Designing a nanobody against ribosomal protein L23

The target is 50S ribosomal protein L23 from unclassified Candidatus Omnitrophota, possibly a single domain of it: MLEPDRKYLFHVARNANKIEIKKAIEEIYNVKVEAINTSIVNGKLKRVRQELGRTAPWKKAVVTLKEGQKIEVT

The starting nanobody, numbered sequentially along its chain, is: EVQLVESGGGLVQPGGSLRLSCTTSTSILDNYVMGWYRQAPGKQRELVASIYLLDIANYADSMKGRFTISRDNARNTVFLEMNNLTTEDTAVYYCNARRVGRGVPRENYWGQGTQVTVSS

Folding the sequences together gives this model.
């Protein structure tokens, strides 16, 4: 797991705002969040033989933790 | 006590897909981090994906792009959609519910597991 600069990537609901995301992350992991940056990611094309499909769009949240904080993903 | 029941496992050929389901005995999806873990013979149980309120989801690096975790609060169900499976994905898959919240006792529940076998 790569954790450069105390940043962690999460998928979140498209309608989630940064304040809600911060509260939830701090609650899940007992950490202090310094910053959150969000963006919308289009779904990926899925290749299964002759059929093409697209996964649903999702919101990417890059969560920056305060110094000395770490999330154990696994 | 919360009970978790997994389903959807089975035998699948490489490159195939499976969808696992985990149904909870009570409405807990907003109070718990729900997770899928797997354990292959002779290996440690490892996180596959987890999901919490606001559909906040996290994936182990090795599963990124092939697996999708989702939930349906109305049905008290969490799903794991697995695509492009390989023999390395053969394992028993377990559903997990972990209580979150400041000042509450830790609660951690596991299902009995469902076998996924990827073989020619």
């Amino acid at each position: 797991m790569l954790e450069p600069d105390r940043k962690y990537l999460f998928h979140v609901a498209r309608n989630a705002n940064k304040i809600e995301i911060k509260k939830a992350i701090e609650e899940i992991y007992n950490v202090k969040v310094e910053a959150i940056n969000t963006s919308i990611v289009n779904g990926k094309l899925k290749r299964v033989r002759q059929e093409l499909g697209r996964t649903a769009p999702w919101k990417k949240a890059v969560v920056t933790l305060k110094e000395g904080q770490k999330i154990e993903v696994t | 006590e919360v009970q978790l029941v997994e389903s959807g496992g089975g035998l699948v050929q490489p490159g195939g897909s499976l969808r696992l389901s985990c149904t909870t005995s009570t409405s807990i999806l907003d109070n718990y981090v729900m997770g899928w873990y797997r354990q292959a013979p002779g290996k440690q149980r490892e996180l596959v994906a987890s999901i919490y309120l606001l559909d906040i989801a996290n994936y182990a690096d090795s599963m990124k792009g092939r697996f999708t975790i989702s939930r349906d609060n109305a049905r008290n169900t969490v799903f794991l959609e697995m695509n492009n499976l390989t023999t390395e994905d053969t394992a028993v898959y377990y559903c997990n519910a972990r209580r979150v919240g400041r000042g509450v006792p830790r609660e951690n529940y596991w299902g009995q597991g469902t076998q996924v076998t990827v073989s020619s």

Every structure and binding outcome here comes from computation, not from experiment.

What does p.Asn58Trp do in the starting nanobody's CDR2? The predicted effect is positive. The starting design has no reliable docked position, whereas the variant settles with Trp58 against target Phe10 and Val73. A broad aromatic ring probably covers this hydrophobic patch better than a small polar amide can. The variant becomes the baseline, the best design so far, on which the next is built.

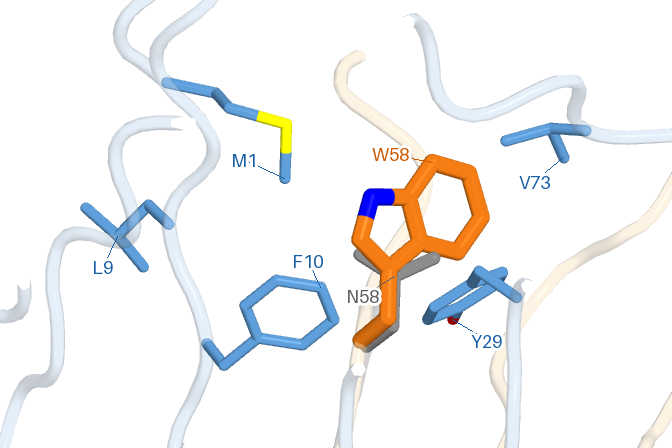
Binder p.Asn58Trp near target Phe10 and Val73, with the old side chain gray, the new one orange and target residues blue. Dashes in these pictures mark polar contacts in a single prediction; the text goes by what most predictions agree on, which may be fewer bonds.

What happens when p.Tyr59Phe in CDR2 joins p.Val100Met and p.Gly101Ala in CDR3? The predicted effect is strongly negative. In the baseline, Tyr59 rests on target His11, while Val100 lies against target Glu27 and Gly101 grazes it. The variant has no dependable placement, and this result cannot assign the loss to any one substitution.

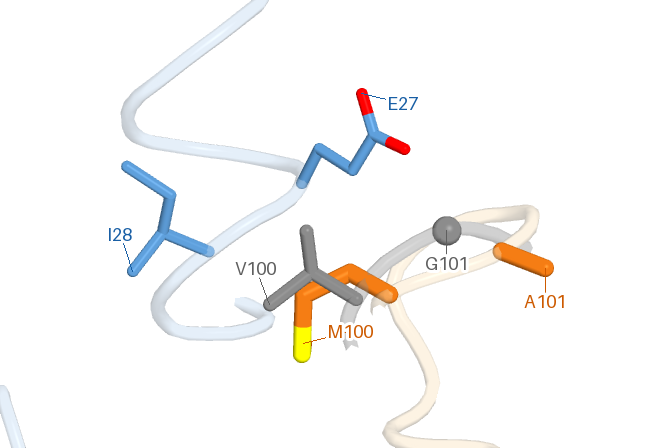
Binder p.Val100Met and p.Gly101Ala beside target Glu27 and Ile28.

How does p.Tyr59Phe fare alone? It has a large negative predicted effect. Phenylalanine keeps the ring that meets target His11 and drops only the hydroxyl, yet the model can no longer dock the binder reliably. The contacts do not explain why. This substitution could account for the previous result by itself.

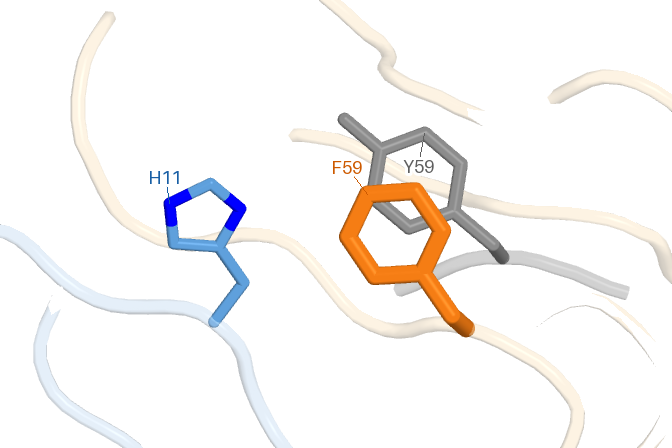
Binder p.Tyr59Phe next to target His11.

What about p.Ser50Gly, at the start of CDR2? The prediction is sharply negative. Ser50 only brushes target Tyr29, but the variant loses its defined position. So faint a contact explains little; glycine's flexibility may loosen the strand leading into the loop.

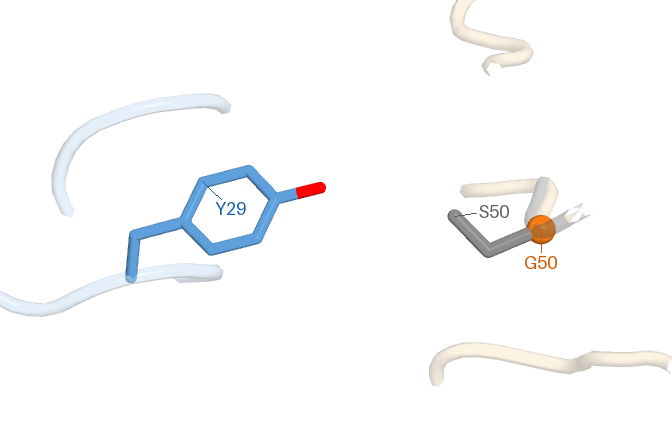
Binder p.Ser50Gly near target Tyr29, with the variant overlaid on the baseline's pose.

How do p.Leu53Ile, p.Trp58Tyr and p.Tyr59Phe work together in CDR2? Their predicted effect is positive, and all three enter the baseline. Leu53 has no stable target contact, while Ile53 lightly meets target Ala24. Tyr58 takes over tryptophan's place on target Phe10 and Val73, and Phe59 sits on target His11 as tyrosine does. No single substitution can be credited, but the cost of Phe59 evidently depends on its neighbours.

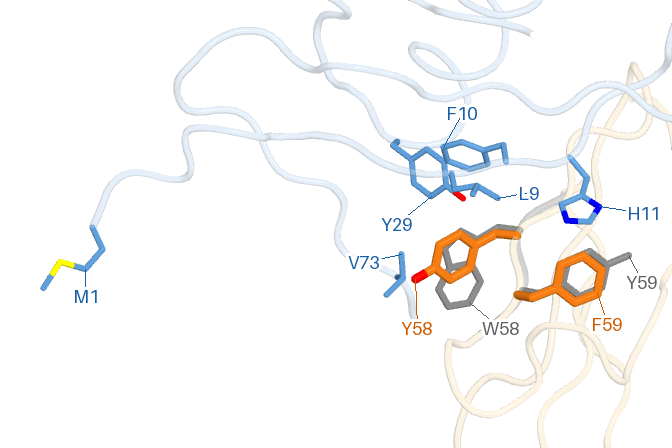
Binder p.Trp58Tyr and p.Tyr59Phe with target Phe10, His11 and Val73.

What comes of combining p.Tyr52Trp and p.Phe59Val in CDR2 with p.Gly101Leu in CDR3? The predicted effect is heavily negative. In the baseline, Tyr52 lies across target Ala24, Glu27 and Ile28 and hydrogen-bonds to Glu27, Phe59 covers target His11, and Gly101 skims Glu27. The variant finds no convincing fit. Crowding at 52 or 101 and the missing ring at 59 are all plausible causes.

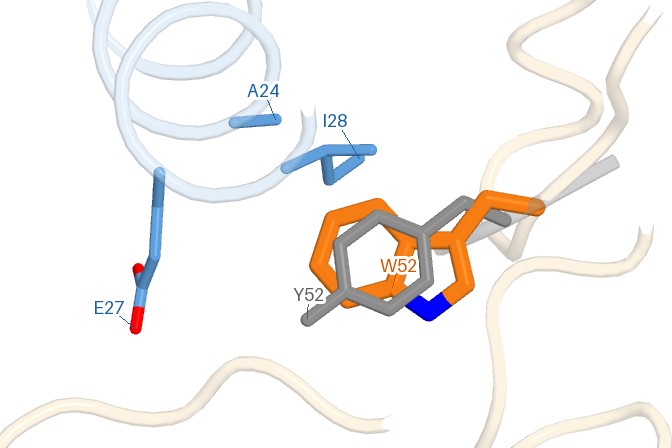
Binder p.Tyr52Trp by target Ala24, Glu27 and Ile28.

What does p.Tyr58Arg change? The predicted effect is about neutral, so the baseline keeps Tyr58. Arginine still meets target Phe10, although both position 58 and binder Leu47 lose touch with target Val73. Its long chain and flat guanidinium group may partly stand in for a ring.

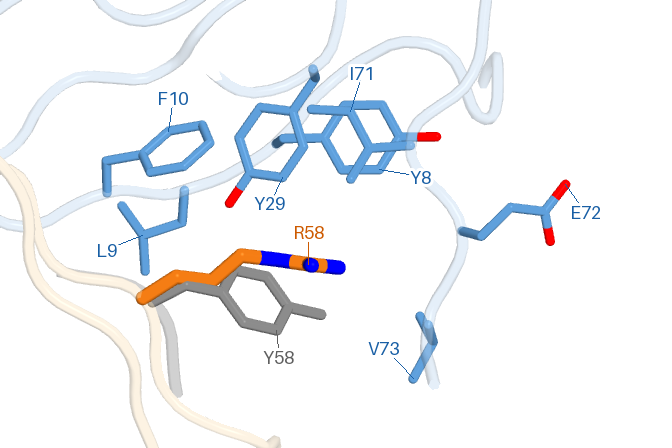
Binder p.Tyr58Arg amid target Tyr8, Phe10, Glu72 and Val73.

And p.Tyr58Ile? Here the predicted effect is strongly negative. Ile58 retains target Phe10 and gives up Val73, but so does arginine, so that loss alone is no explanation. The position may need length or a flat face, which compact, branched isoleucine lacks despite being hydrophobic.

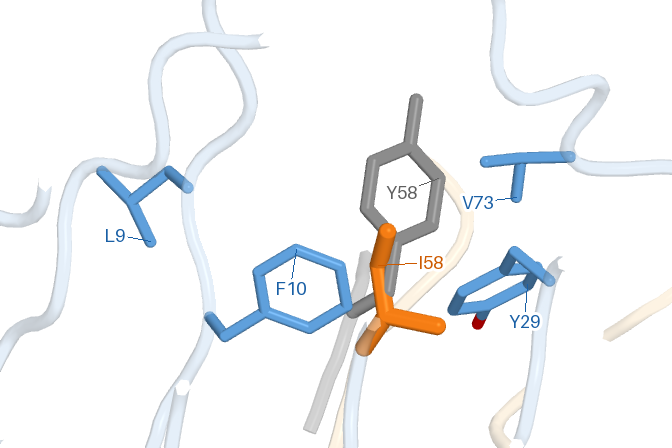
Binder p.Tyr58Ile near target Phe10 and Val73.

What follows from p.Ser50Lys and p.Leu54Phe in CDR2, together with p.Gly101Leu? A large negative effect is predicted. In the baseline, Leu54 nestles against target Ala16 and Glu20 and makes a backbone-to-backbone hydrogen bond with target Ala13, while Ser50 and Gly101 just reach target Tyr29 and Glu27, respectively. The variant cannot be placed with confidence. All three side chains grow, so crowding is possible, though its source is unresolved.

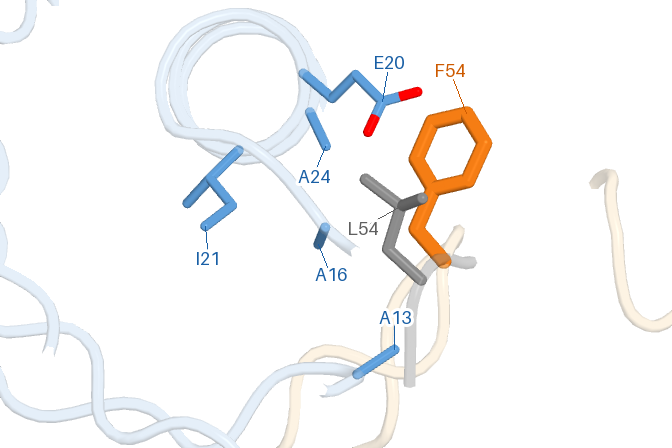
Binder p.Leu54Phe near target Ala13, Ala16 and Glu20, with the variant overlaid on the baseline's pose.

What does p.Asp55Glu do in CDR2? Its predicted effect is essentially neutral, and Asp55 stays. Both acidic side chains lean on target Ala13, which suggests there is room for an extra methylene but nothing to gain from it.

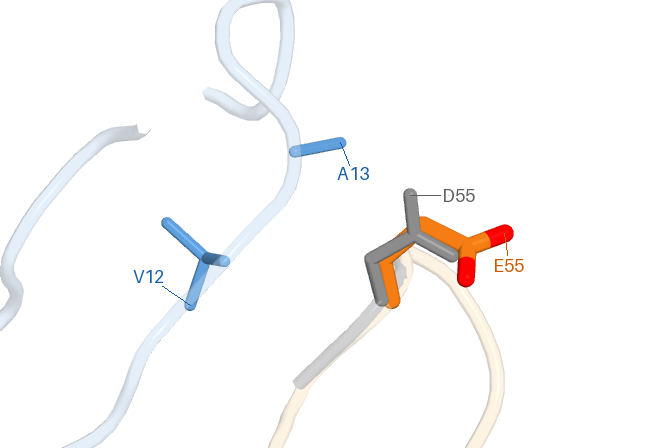
Binder p.Asp55Glu beside target Val12 and Ala13.

How does p.Leu54Val turn out? The predicted effect is very negative. The variant lacks a trustworthy docking, leaving no assurance of the bond to target Ala13 or the contacts with Ala16 and Glu20. Valine is shorter than leucine and branches nearer the backbone, so it may underfill the site or strain the loop.

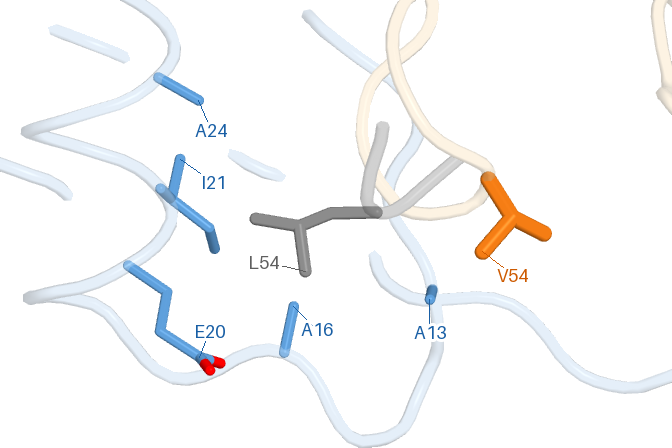
Binder p.Leu54Val near target Ala13, Ala16 and Glu20, with the variant overlaid on the baseline's pose.

What is the result of p.Asp55Met? The prediction is strongly negative. Asp55 touches target Ala13, whereas the methionine variant has no settled position. Since glutamate is tolerated, the charge or polarity may matter, perhaps for the loop's shape; the Ala13 contact itself does not explain it.

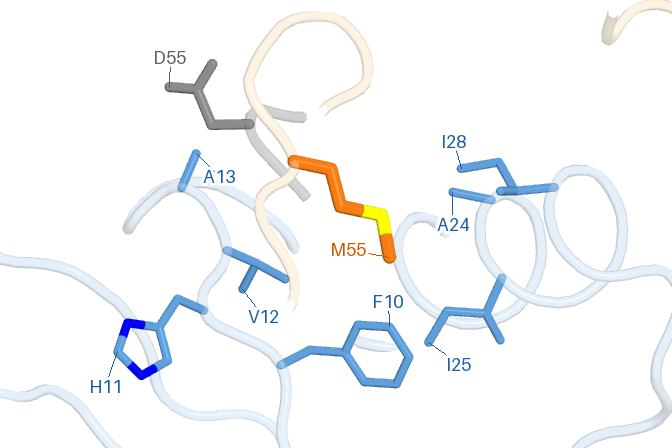
Binder p.Asp55Met with target Val12, Ala13 and nearby residues.

What does p.Val100Met do by itself in CDR3? The predicted effect is positive, and Met100 joins the baseline. Where valine sits on target Glu27, methionine lies against target Tyr29, which binder Val33 in CDR1 now also reaches. Two hydrogen bonds disappear, from binder Tyr52 to target Glu27 and from binder Arg98 to the backbone of target Ile28. A flexible, sulfur-containing chain suits an aromatic ring, and the new packing may outweigh those losses.

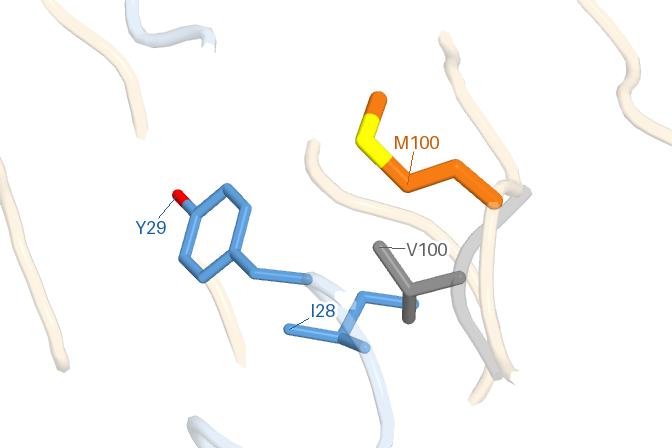
Binder p.Val100Met by target Ile28 and Tyr29, with the previous binder overlaid on the variant's pose.

What about p.Gly101Ala next door? It carries a large negative predicted effect. In the current baseline, Gly101 forms a backbone-to-backbone hydrogen bond with target Ile28, but Ala101 holds no lasting contact. Binder Val33 also leaves target Tyr29, and a new bond from framework Tyr37 to the backbone of target Thr74 does not compensate. The close approach probably needs glycine's small size or backbone freedom.

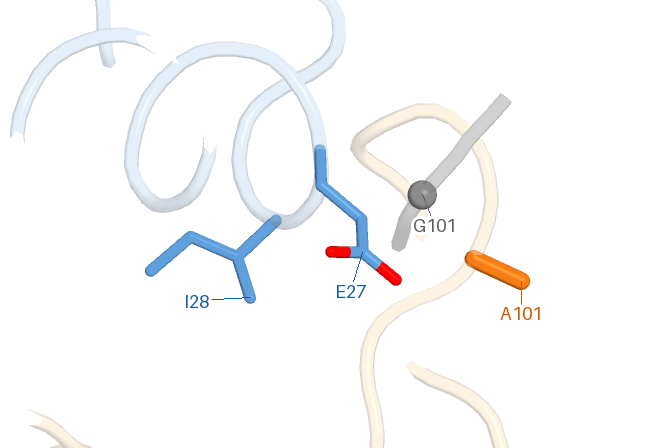
Binder p.Gly101Ala beside target Glu27 and Ile28.

How does p.Met100Tyr compare? The predicted effect is decidedly negative, by a wide margin. Tyr100 rests on target Ile28 instead of Tyr29. Like valine, it misses the ring that methionine reaches, perhaps because it is too rigid to adapt.

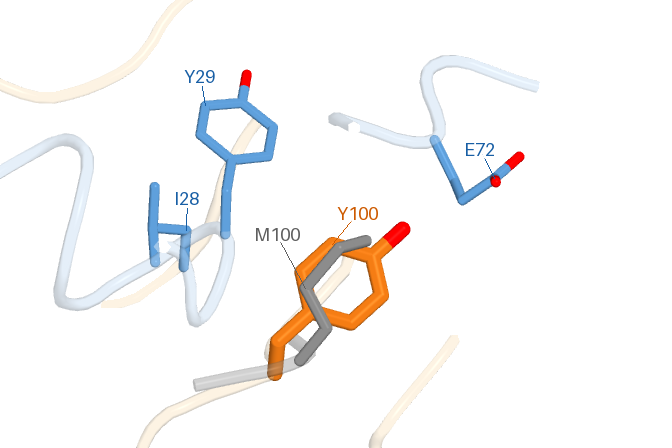
Binder p.Met100Tyr near target Ile28, Tyr29 and Glu72.

What happens with p.Ile56Leu and p.Tyr58Asn in CDR2, plus p.Val104Thr in CDR3? Together they have a strongly negative predicted effect. Leu56 keeps isoleucine's contacts with target Phe10, Val12 and Ile25 and adds Ala24. Asn58 retains target Phe10 but loses Val73 and tyrosine's hydrogen bond to Glu3, while position 104 stays clear of the target. Elsewhere, binder Tyr52 regains its bond to target Glu27 and binder Met100 meets target Ile28, but binder Val33 and Ile53 part from target Tyr29 and Ala24. Earlier variants make Asn58 a likely suspect, though it is not isolated here.

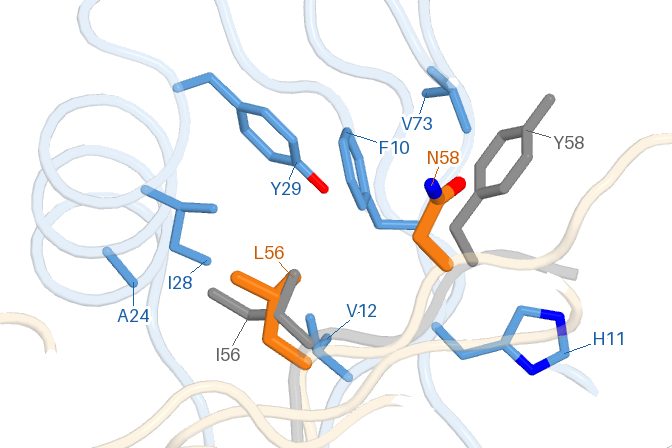
Binder p.Ile56Leu and p.Tyr58Asn among target Phe10, Val12, Ala24 and Val73.

The best design overall carries p.Leu53Ile, p.Asn58Tyr, p.Tyr59Phe and p.Val100Met. It has a confidently modelled interface and is predicted to bind far better than the starting nanobody: EVQLVESGGGLVQPGGSLRLSCTTSTSILDNYVMGWYRQAPGKQRELVASIYILDIAYFADSMKGRFTISRDNARNTVFLEMNNLTTEDTAVYYCNARRMGRGVPRENYWGQGTQVTVSS

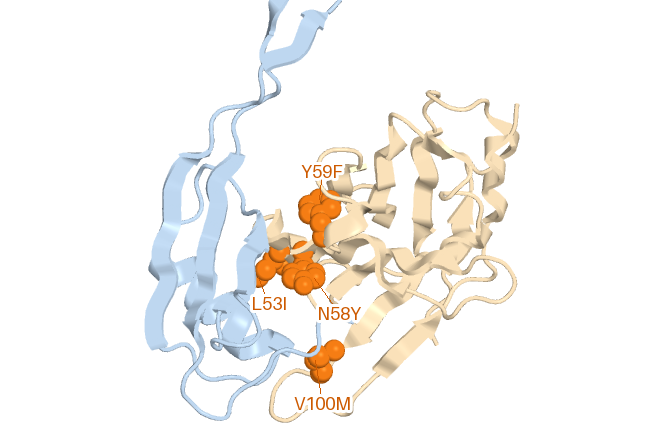
The final complex, with the target pale blue, the binder pale orange and side chains that differ from the start as orange spheres.

What does this target want from a binder? The predictions favor a CDR2 that runs along the target's strand and adjoining loop, with backbone hydrogen bonds from binder Ala57 to His11 and from binder Leu54 to Ala13. Position 58 does well with a large, flat side chain over target Phe10 and Val73, with arginine tolerated. Leucine is favored at 54 and an acidic residue at 55. Binder Tyr52, Ile53 and Ile56 cover the target's helix and Phe59 meets His11, though their individual requirements are less certain. In CDR3, the predictions favor flexible methionine at 100 against target Tyr29, joined there by binder Val33, and glycine at 101 for the backbone bond to target Ile28.

They disfavor glycine at 50, valine at 54, methionine at 55, isoleucine at 58, tyrosine at 100 and alanine at 101. They also caution against judging a substitution outside its setting, since Phe59 is costly alone yet belongs to the best predicted design.